The target is a fibronectin type-III domain-containing protein from unclassified Candidatus Aminicenantes. Its site is a surface of strands and neighbouring loops, which a 78-residue minibinder meets mainly with its second and third helices.

Target sequence: MSMRIVSLLIGLSLAAGASCGRKGPLALPQGQAPMAVERLSAIPKDGTVVLTWENPVKTVSGKPLGPLGEIEIWVFERDAPAAGASVRPAAVEASARLVRRIAVKDAAVSSFVFEPSPAGPNSLTFTVRVLDRKGRASDFSTPAVAEIVRAPARTLASSRRGT

Starting binder sequence: SRLSKEELEERLEDFERRLQYADDESFEEIRDEFREFQEVFEAEAQEFGSKDNYLIDAYVRVQMMVARREAAIAARQQ

The predicted pose of the binder on its target:
């Protein structure tokens, strides 16, 4: 997949939102998309990962944002982008999996408890994007990394205690 | 340099109290201080987060207070 195509679409979103000289072409769909989620945090808690993030309140063009539709939570279990790096759609498509689509319950802030699979890796990297009610997607958030501690594999009793 | 869990807890309780009484101007100062604290907390939390649910819950609560206040301010500026 060409990253140049994704970059051009992102660039059009940023530039086209204010253009009206020559009948700004397709600015509306991209300029009206939500801004990216901010301050995604991933903190281990008792064998899970608590994710929190701030929902956008404005569109890419800076206008007030209407009601959001869904939030997509994605995880990289390998080949994750570096902490603090931008997350490109091609990287998500190649190496991440969709964990969940959730509804927006609080316009300002959301949280989600991720339960790691027992056989999965210890280092997990998350990214989130939000969609408005018309299906326009934000950019993926800056990634957040959690390092989890797993019980030793030999003792399935810890996963089945109380049997 | 490194804060103990008790110091992290005290910092979070202080942020929570200050946020409850902040006007918009003082909120911005508190928010900026909290953003710097977040980097320290999240680095430390990778080490203790598996066993200290109270401290993690307090952190998430303050994050949510800051986010909600920031959104409310933004809504008033429309």
């Amino acid at each position: 997949m060409s990253m140049r195509i994704v970059s051009l679409l992102i660039g059009l979103s940023l530039a086209a939102g204010a253009s009206c000289g020559r009948k700004g072409p397709l600015a509306l769909p991209q300029g009206q998309a939500p801004m990216a989620v901010e301050r995604l945090s991933a903190i281990p808690k008792d064998g899970t990962v608590v994710l929190t993030w701030e929902n956008p309140v404005k569109t890419v063009s800076g206008k007030p944002l209407g009601p959001l539709g869904e939030i997509e939570i994605w995880v990289f279990e390998r080949d994750a982008p570096a902490a603090g790096a931008s997350v490109r759609p091609a990287a998500v498509e190649a190496s991440a999996r969709l964990v969940r689509r959730i509804a927006v319950k609080d316009a300002a802030v959301s949280s989600f408890v991720f339960e790691p699979s027992p056989a999965g890796p210890n280092s997990l990297t998350f990214t989130v994007r939000v969609l408005d009610r018309k299906g326009r997607a934000s950019d993926f958030s800056t990634p957040a990394v959690a390092e989890i501690v797993r019980a030793p594999a030999r003792t399935l009793a810890s996963s089945r205690r109380g049997t | 340099s490194r804060l103990s869990k008790e110091e992290l807890e005290e910092r979070l309780e202080d942020f929570e109290r200050r946020l409850q009484y902040a006007d918009d101007e003082s909120f911005e100062e508190i928010r900026d201080e909290f953003r710097e604290f977040q980097e320290v907390f999240e680095a430390e939390a990778q080490e203790f987060g598996s066993k200290d649910n109270y401290l993690i819950d307090a952190y998430v609560r303050v994050q949510m207070m800051v986010a909600r206040r920031e959104a409310a301010i933004a809504a008033r500026q429309q």

At the outset, the interface includes target residues R39, S41 to D46, T52, E54 and a loop around V109. All structures and binding outcomes here are computed, not measured. Each candidate makes one change to the working design, the best so far, which begins as the starting binder.

Can A67→V be regarded as beneficial for engaging the target?

Prediction: No, it is detrimental. In helix 3, alanine rests against target E54 and V109, whereas valine only grazes target W53, E54 and S110. Binder M64 and R68 also lose target V109, suggesting that the branched side chain shifts how the helix sits. Alanine stays.

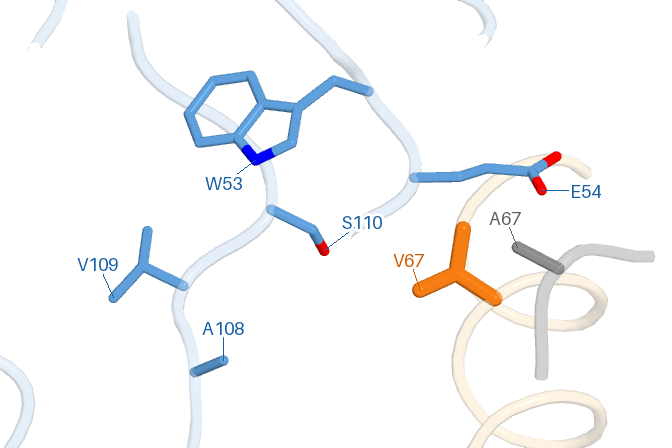
A67→V near target W53, E54, V109 and S110, with the old side chain gray, the new one orange and target residues blue. These views use one predicted model apiece and draw its polar contacts as dashes; the text follows the consensus of the predictions, so the two can differ.

Is binding worse or better with E42→R?

Prediction: Much worse. This helix 2 glutamate hydrogen-bonds to target S41 and lies against I43. Arginine, longer and oppositely charged, makes no lasting contact, probably in part because its side chain cannot replace glutamate as a hydrogen-bond acceptor. The change is dropped.

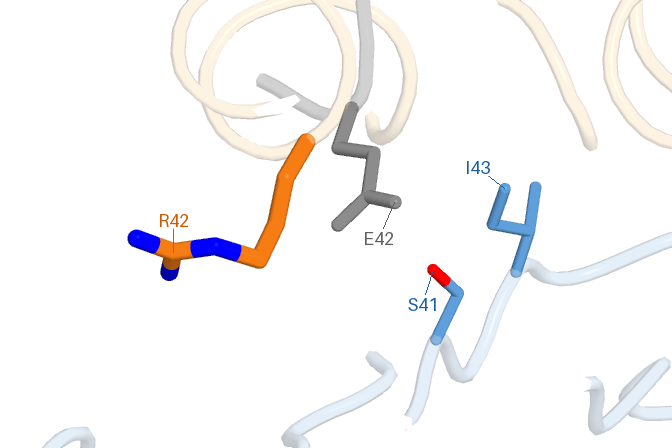
E42→R beside target S41 and I43.

Does G49→V leave the candidate binding better or worse than the working design?

Prediction: Far worse. Glycine sits in the loop before helix 3, just brushing target P44, K45 and D46. With valine, no reliable bound arrangement emerges. The turn may need glycine's small size or backbone freedom, and glycine is retained.

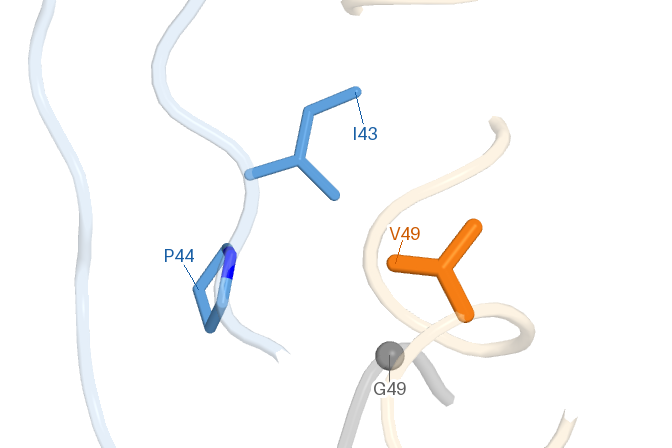
G49→V beside target I43 and P44.

If E42→L were the only difference from the working design, would binding remain the same?

Prediction: No, it would decrease. Leucine lies against target S41 and I43 but cannot form glutamate's hydrogen bond to S41. Keeping some packing may be why it costs less than arginine. Glutamate remains.

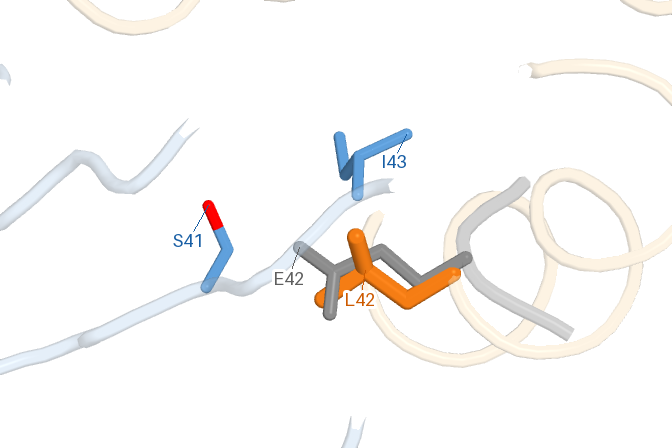
E42→L with target S41 and I43.

Would you expect D57→E to loosen the binder's hold?

Prediction: Yes, it loosens. Aspartate in helix 3 forms a salt bridge with target K45, which glutamate hardly contacts. The charge is the same, so the extra methylene probably misplaces the carboxylate. Aspartate is kept.

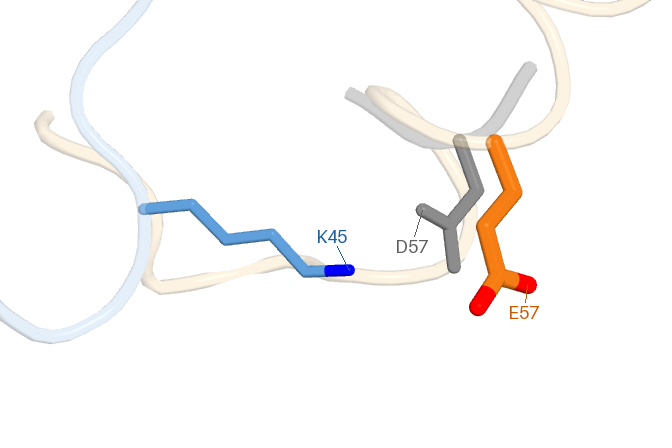
D57→E beside target K45.

Is D57→I beneficial for engaging the target?

Prediction: No, it is strongly detrimental. Isoleucine cannot form the salt bridge to target K45, and the candidate cannot be placed on the target with confidence. Removing the charge appears costlier than repositioning it. The working design stands.

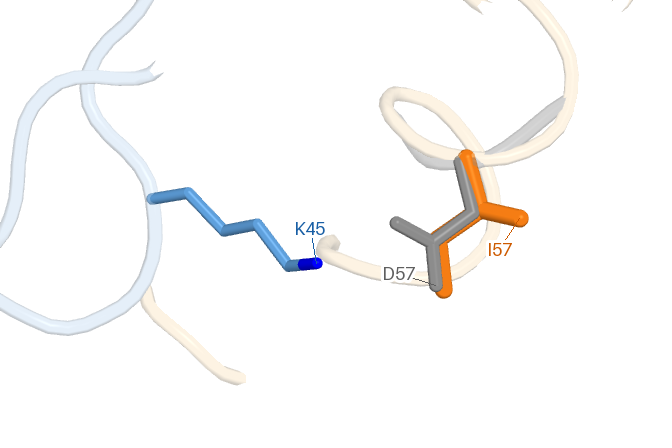
D57→I near target K45, with the candidate laid onto the earlier design's pose.

With A45→Y, is binding worse or better?

Prediction: Much worse. This helix 2 alanine only skims target I43 and P44. Tyrosine presses against I43 and hydrogen-bonds to the P44 backbone, but binder Q46 loses its bond to the target A42 backbone and its contact with P44. The ring seems to displace its neighbour, and it is not adopted.

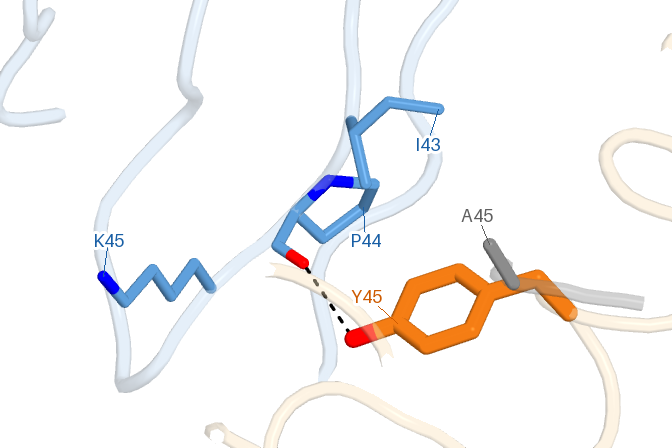
A45→Y with target I43, P44 and K45.

Does K5→P make the candidate bind better or worse than the working design?

Prediction: Better. Neither residue at this helix 1 position has a steady contact with the target, although binder N53 gains a hydrogen bond to target D46. Proline might stabilise the start of the helix, but the contacts do not explain this distant effect. K5→P is carried forward.

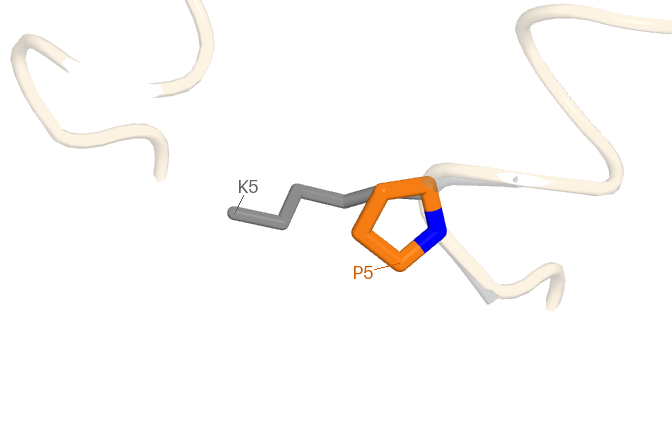
K5→P, with no target residue close enough to draw.

If N53→S were the only difference, would binding stay the same?

Prediction: No, it would decrease. Asparagine in helix 3 rests against target K45 and hydrogen-bonds to D46. Serine keeps the K45 contact but loses the bond, probably because it is too short. Asparagine stays.

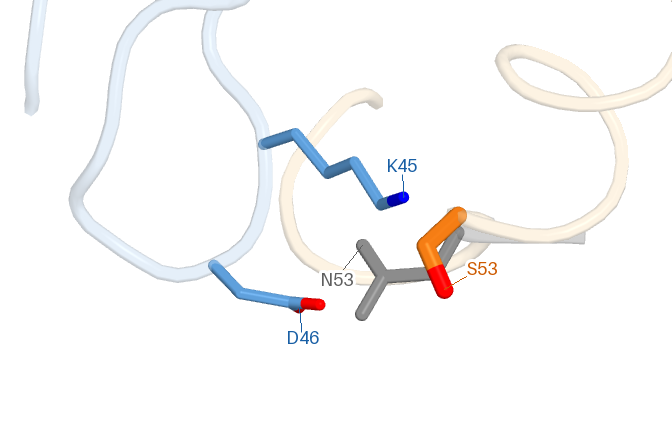
N53→S beside target K45 and D46.

Would you expect R68→Y to loosen the hold on the target?

Prediction: Yes, it loosens. This helix 3 arginine forms a salt bridge with target D106 and lies against V109. Tyrosine trades both for contact with target A107, apparently a poor exchange for a charge pair. Arginine is retained.

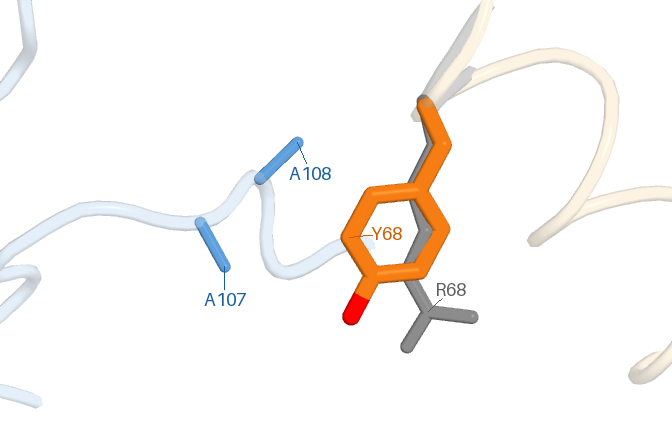
R68→Y near target A107 and A108, with the old binder laid onto the new pose.

Can Q63→H be considered beneficial for binding?

Prediction: Yes, it is beneficial. Glutamine in helix 3 hydrogen-bonds to target T52. Histidine keeps that bond, adds one to target E54, and nestles against R39, T52, W53 and E54. Binder Y59 also gains a hydrogen bond to target S41. A flat ring with polar nitrogens seems to suit this mixed surface, even though binder M64 and A67 lose contact with target V109. Q63→H joins the working design.

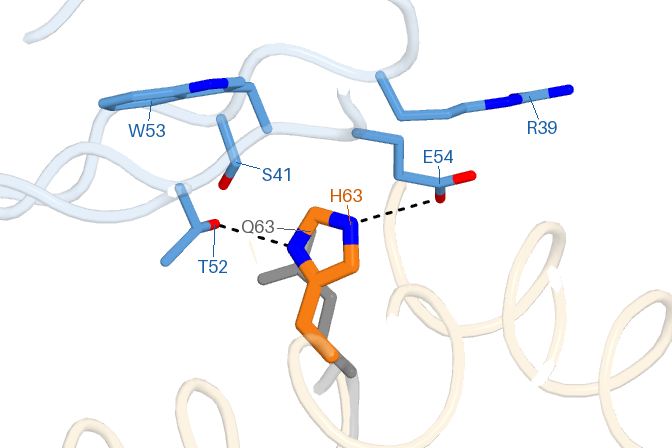
Q63→H among target R39, S41, T52, W53 and E54.

Is binding worse or better with E47→R?

Prediction: Neither; it is about unchanged. Neither side chain at this helix 2 position steadily contacts the target, which may explain why reversing the charge matters little. Binder Q46 loses its bond to the target A42 backbone without a clear cost. The change is not kept.

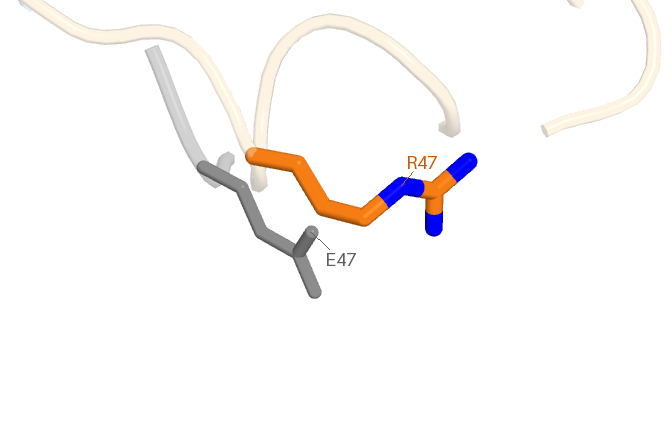
E47→R, with no target residue near enough to show.

Does A74→K leave binding better or worse than in the working design?

Prediction: Neither; it looks about equal. Late in helix 3, both residues rest against target V57. Lysine's hydrocarbon stem probably stands in for alanine's methyl group, while its charge finds no partner on the target. Alanine remains.

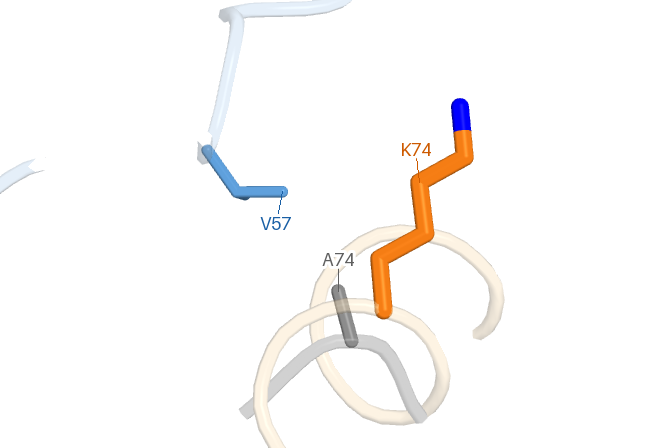
A74→K beside target V57.

With Q46→F as the only difference, would binding remain the same?

Prediction: No, it would decrease. This helix 2 glutamine hydrogen-bonds to the target A42 backbone and lies against P44. Phenylalanine makes no lasting contact, and binder Y59 and H63 lose some packing too. Since E47→R loses the same bond harmlessly, the wider disturbance is the likelier cause. Glutamine stays.

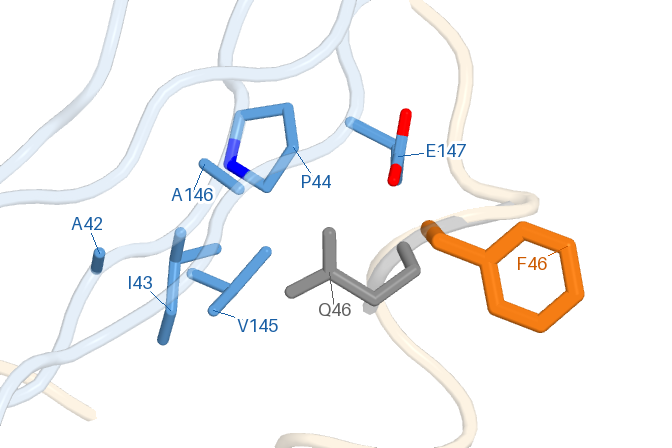
Q46→F near target A42, I43, P44 and V145 to E147.

Would you expect I56→Q to loosen the binder's grip?

Prediction: Yes, it loosens greatly. Isoleucine in helix 3 sits against target I43 and K45. Glutamine keeps both contacts and adds a hydrogen bond to the target P44 backbone, but binder S50 loses its bond to target D46. Burying a polar amide in this largely nonpolar spot probably costs more than the new bond repays. The change is dropped.

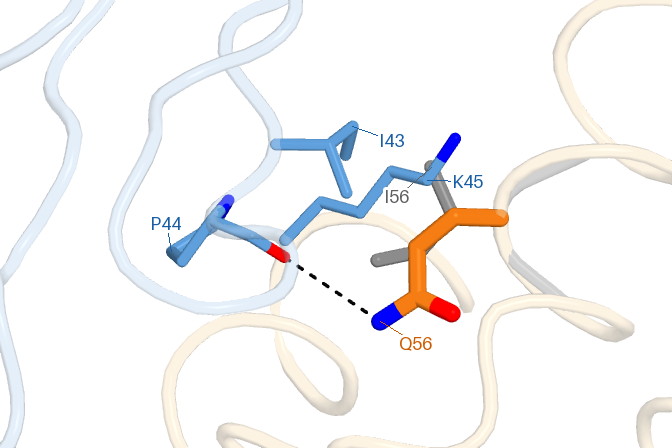
I56→Q near target I43, P44 and K45, with the old binder laid onto the new pose.

Can Q38→S be regarded as beneficial for engaging the target?

Prediction: Yes, it is beneficial. Glutamine in helix 2 only grazes target R39, and serine has no steady contact. Elsewhere, binder I56 gains target V50 and binder H63 bonds to the backbones of target W53 and S110, while binder Q46 and Y59 lose contacts. The benefit looks indirect, with the smaller residue perhaps letting the helices settle differently. Q38→S is carried forward.

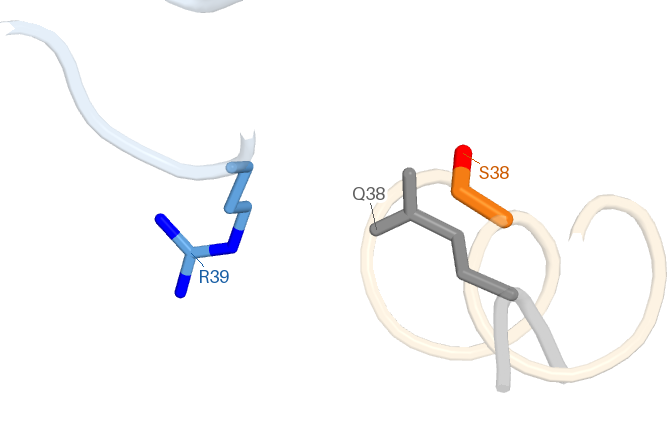
Q38→S beside target R39.

Is binding worse or better with I56→W?

Prediction: Far worse. Isoleucine now fits against target I43, K45 and V50, whereas tryptophan yields no dependable bound arrangement. The large ring probably does not fit. Together with the glutamine result, this suggests that size and nonpolar character both matter. Isoleucine is kept.

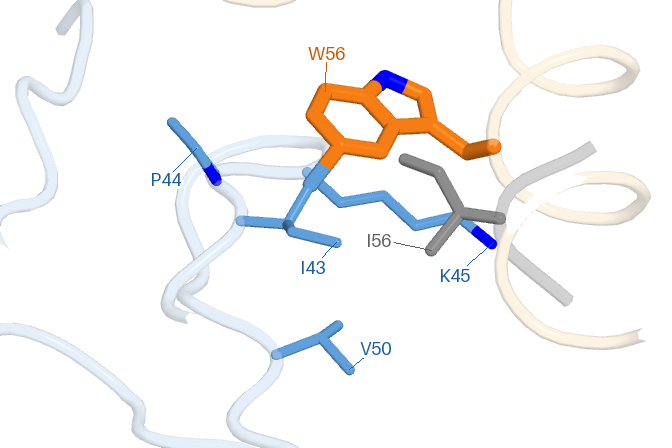
I56→W with target I43, P44, K45 and V50.

Does E70→Y leave the candidate binding better or worse than the working design?

Prediction: Worse. This helix 3 glutamate just brushes target V57, and tyrosine makes fuller contact. Binder R31 gains salt bridges to target E38 and E54, but binder R35 loses its own to E54. Binder I56 also loses target V50, and binder H63 its backbone bond to target W53. The gains at the edge may come at the centre's expense. Glutamate stays.

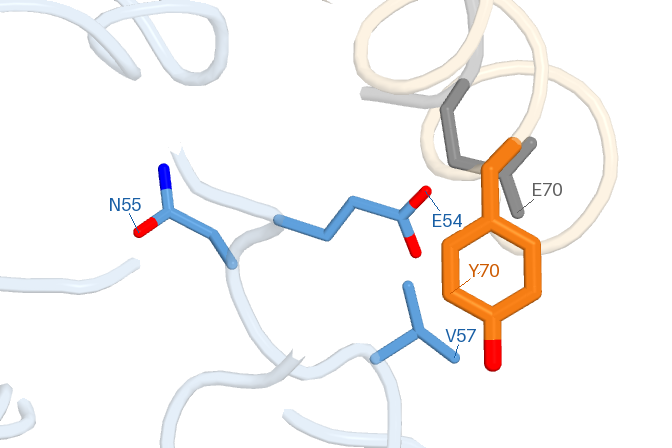
E70→Y near target E54, N55 and V57.

The best design overall carries K5→P, Q38→S and Q63→H. It is predicted to bind far better than the starting binder, and its interface is modelled with confidence.

Final binder sequence: SRLSPEELEERLEDFERRLQYADDESFEEIRDEFREFSEVFEAEAQEFGSKDNYLIDAYVRVHMMVARREAAIAARQQ

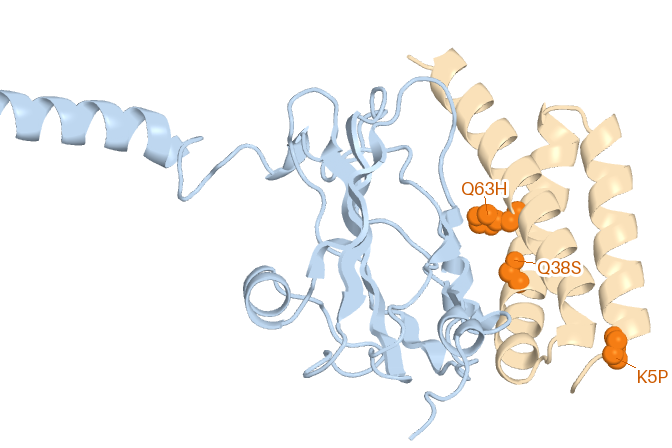
The final complex, with the target pale blue, the binder pale orange and the side chains that differ from the start as orange spheres.

What does this target want from a binder?

The predictions favor a compact nonpolar side chain at binder position 56, against target I43, K45 and V50, with binder F41, A45 and Y59 also covering I43. Around this patch they favor polar groups of suitable length: binder D57 for target K45, binder N53 for target D46, binder E42 for target S41, and binder Q46 for the target A42 backbone. Further along, histidine at binder position 63 combines packing and hydrogen bonding around target T52, W53 and S110, while binder R35 pairs with target E54. Proline at binder position 5 and serine at 38 are favored too, apparently indirectly.

The predictions disfavor the bulkier residues tried at binder positions 45, 49 and 67, a polar or oversized residue at 56, loss of the acids at 42 and 57, and the aromatic replacements tried at 46, 68 and 70. A new contact does not by itself improve predicted binding, so each change is best judged by what happens across the whole interface.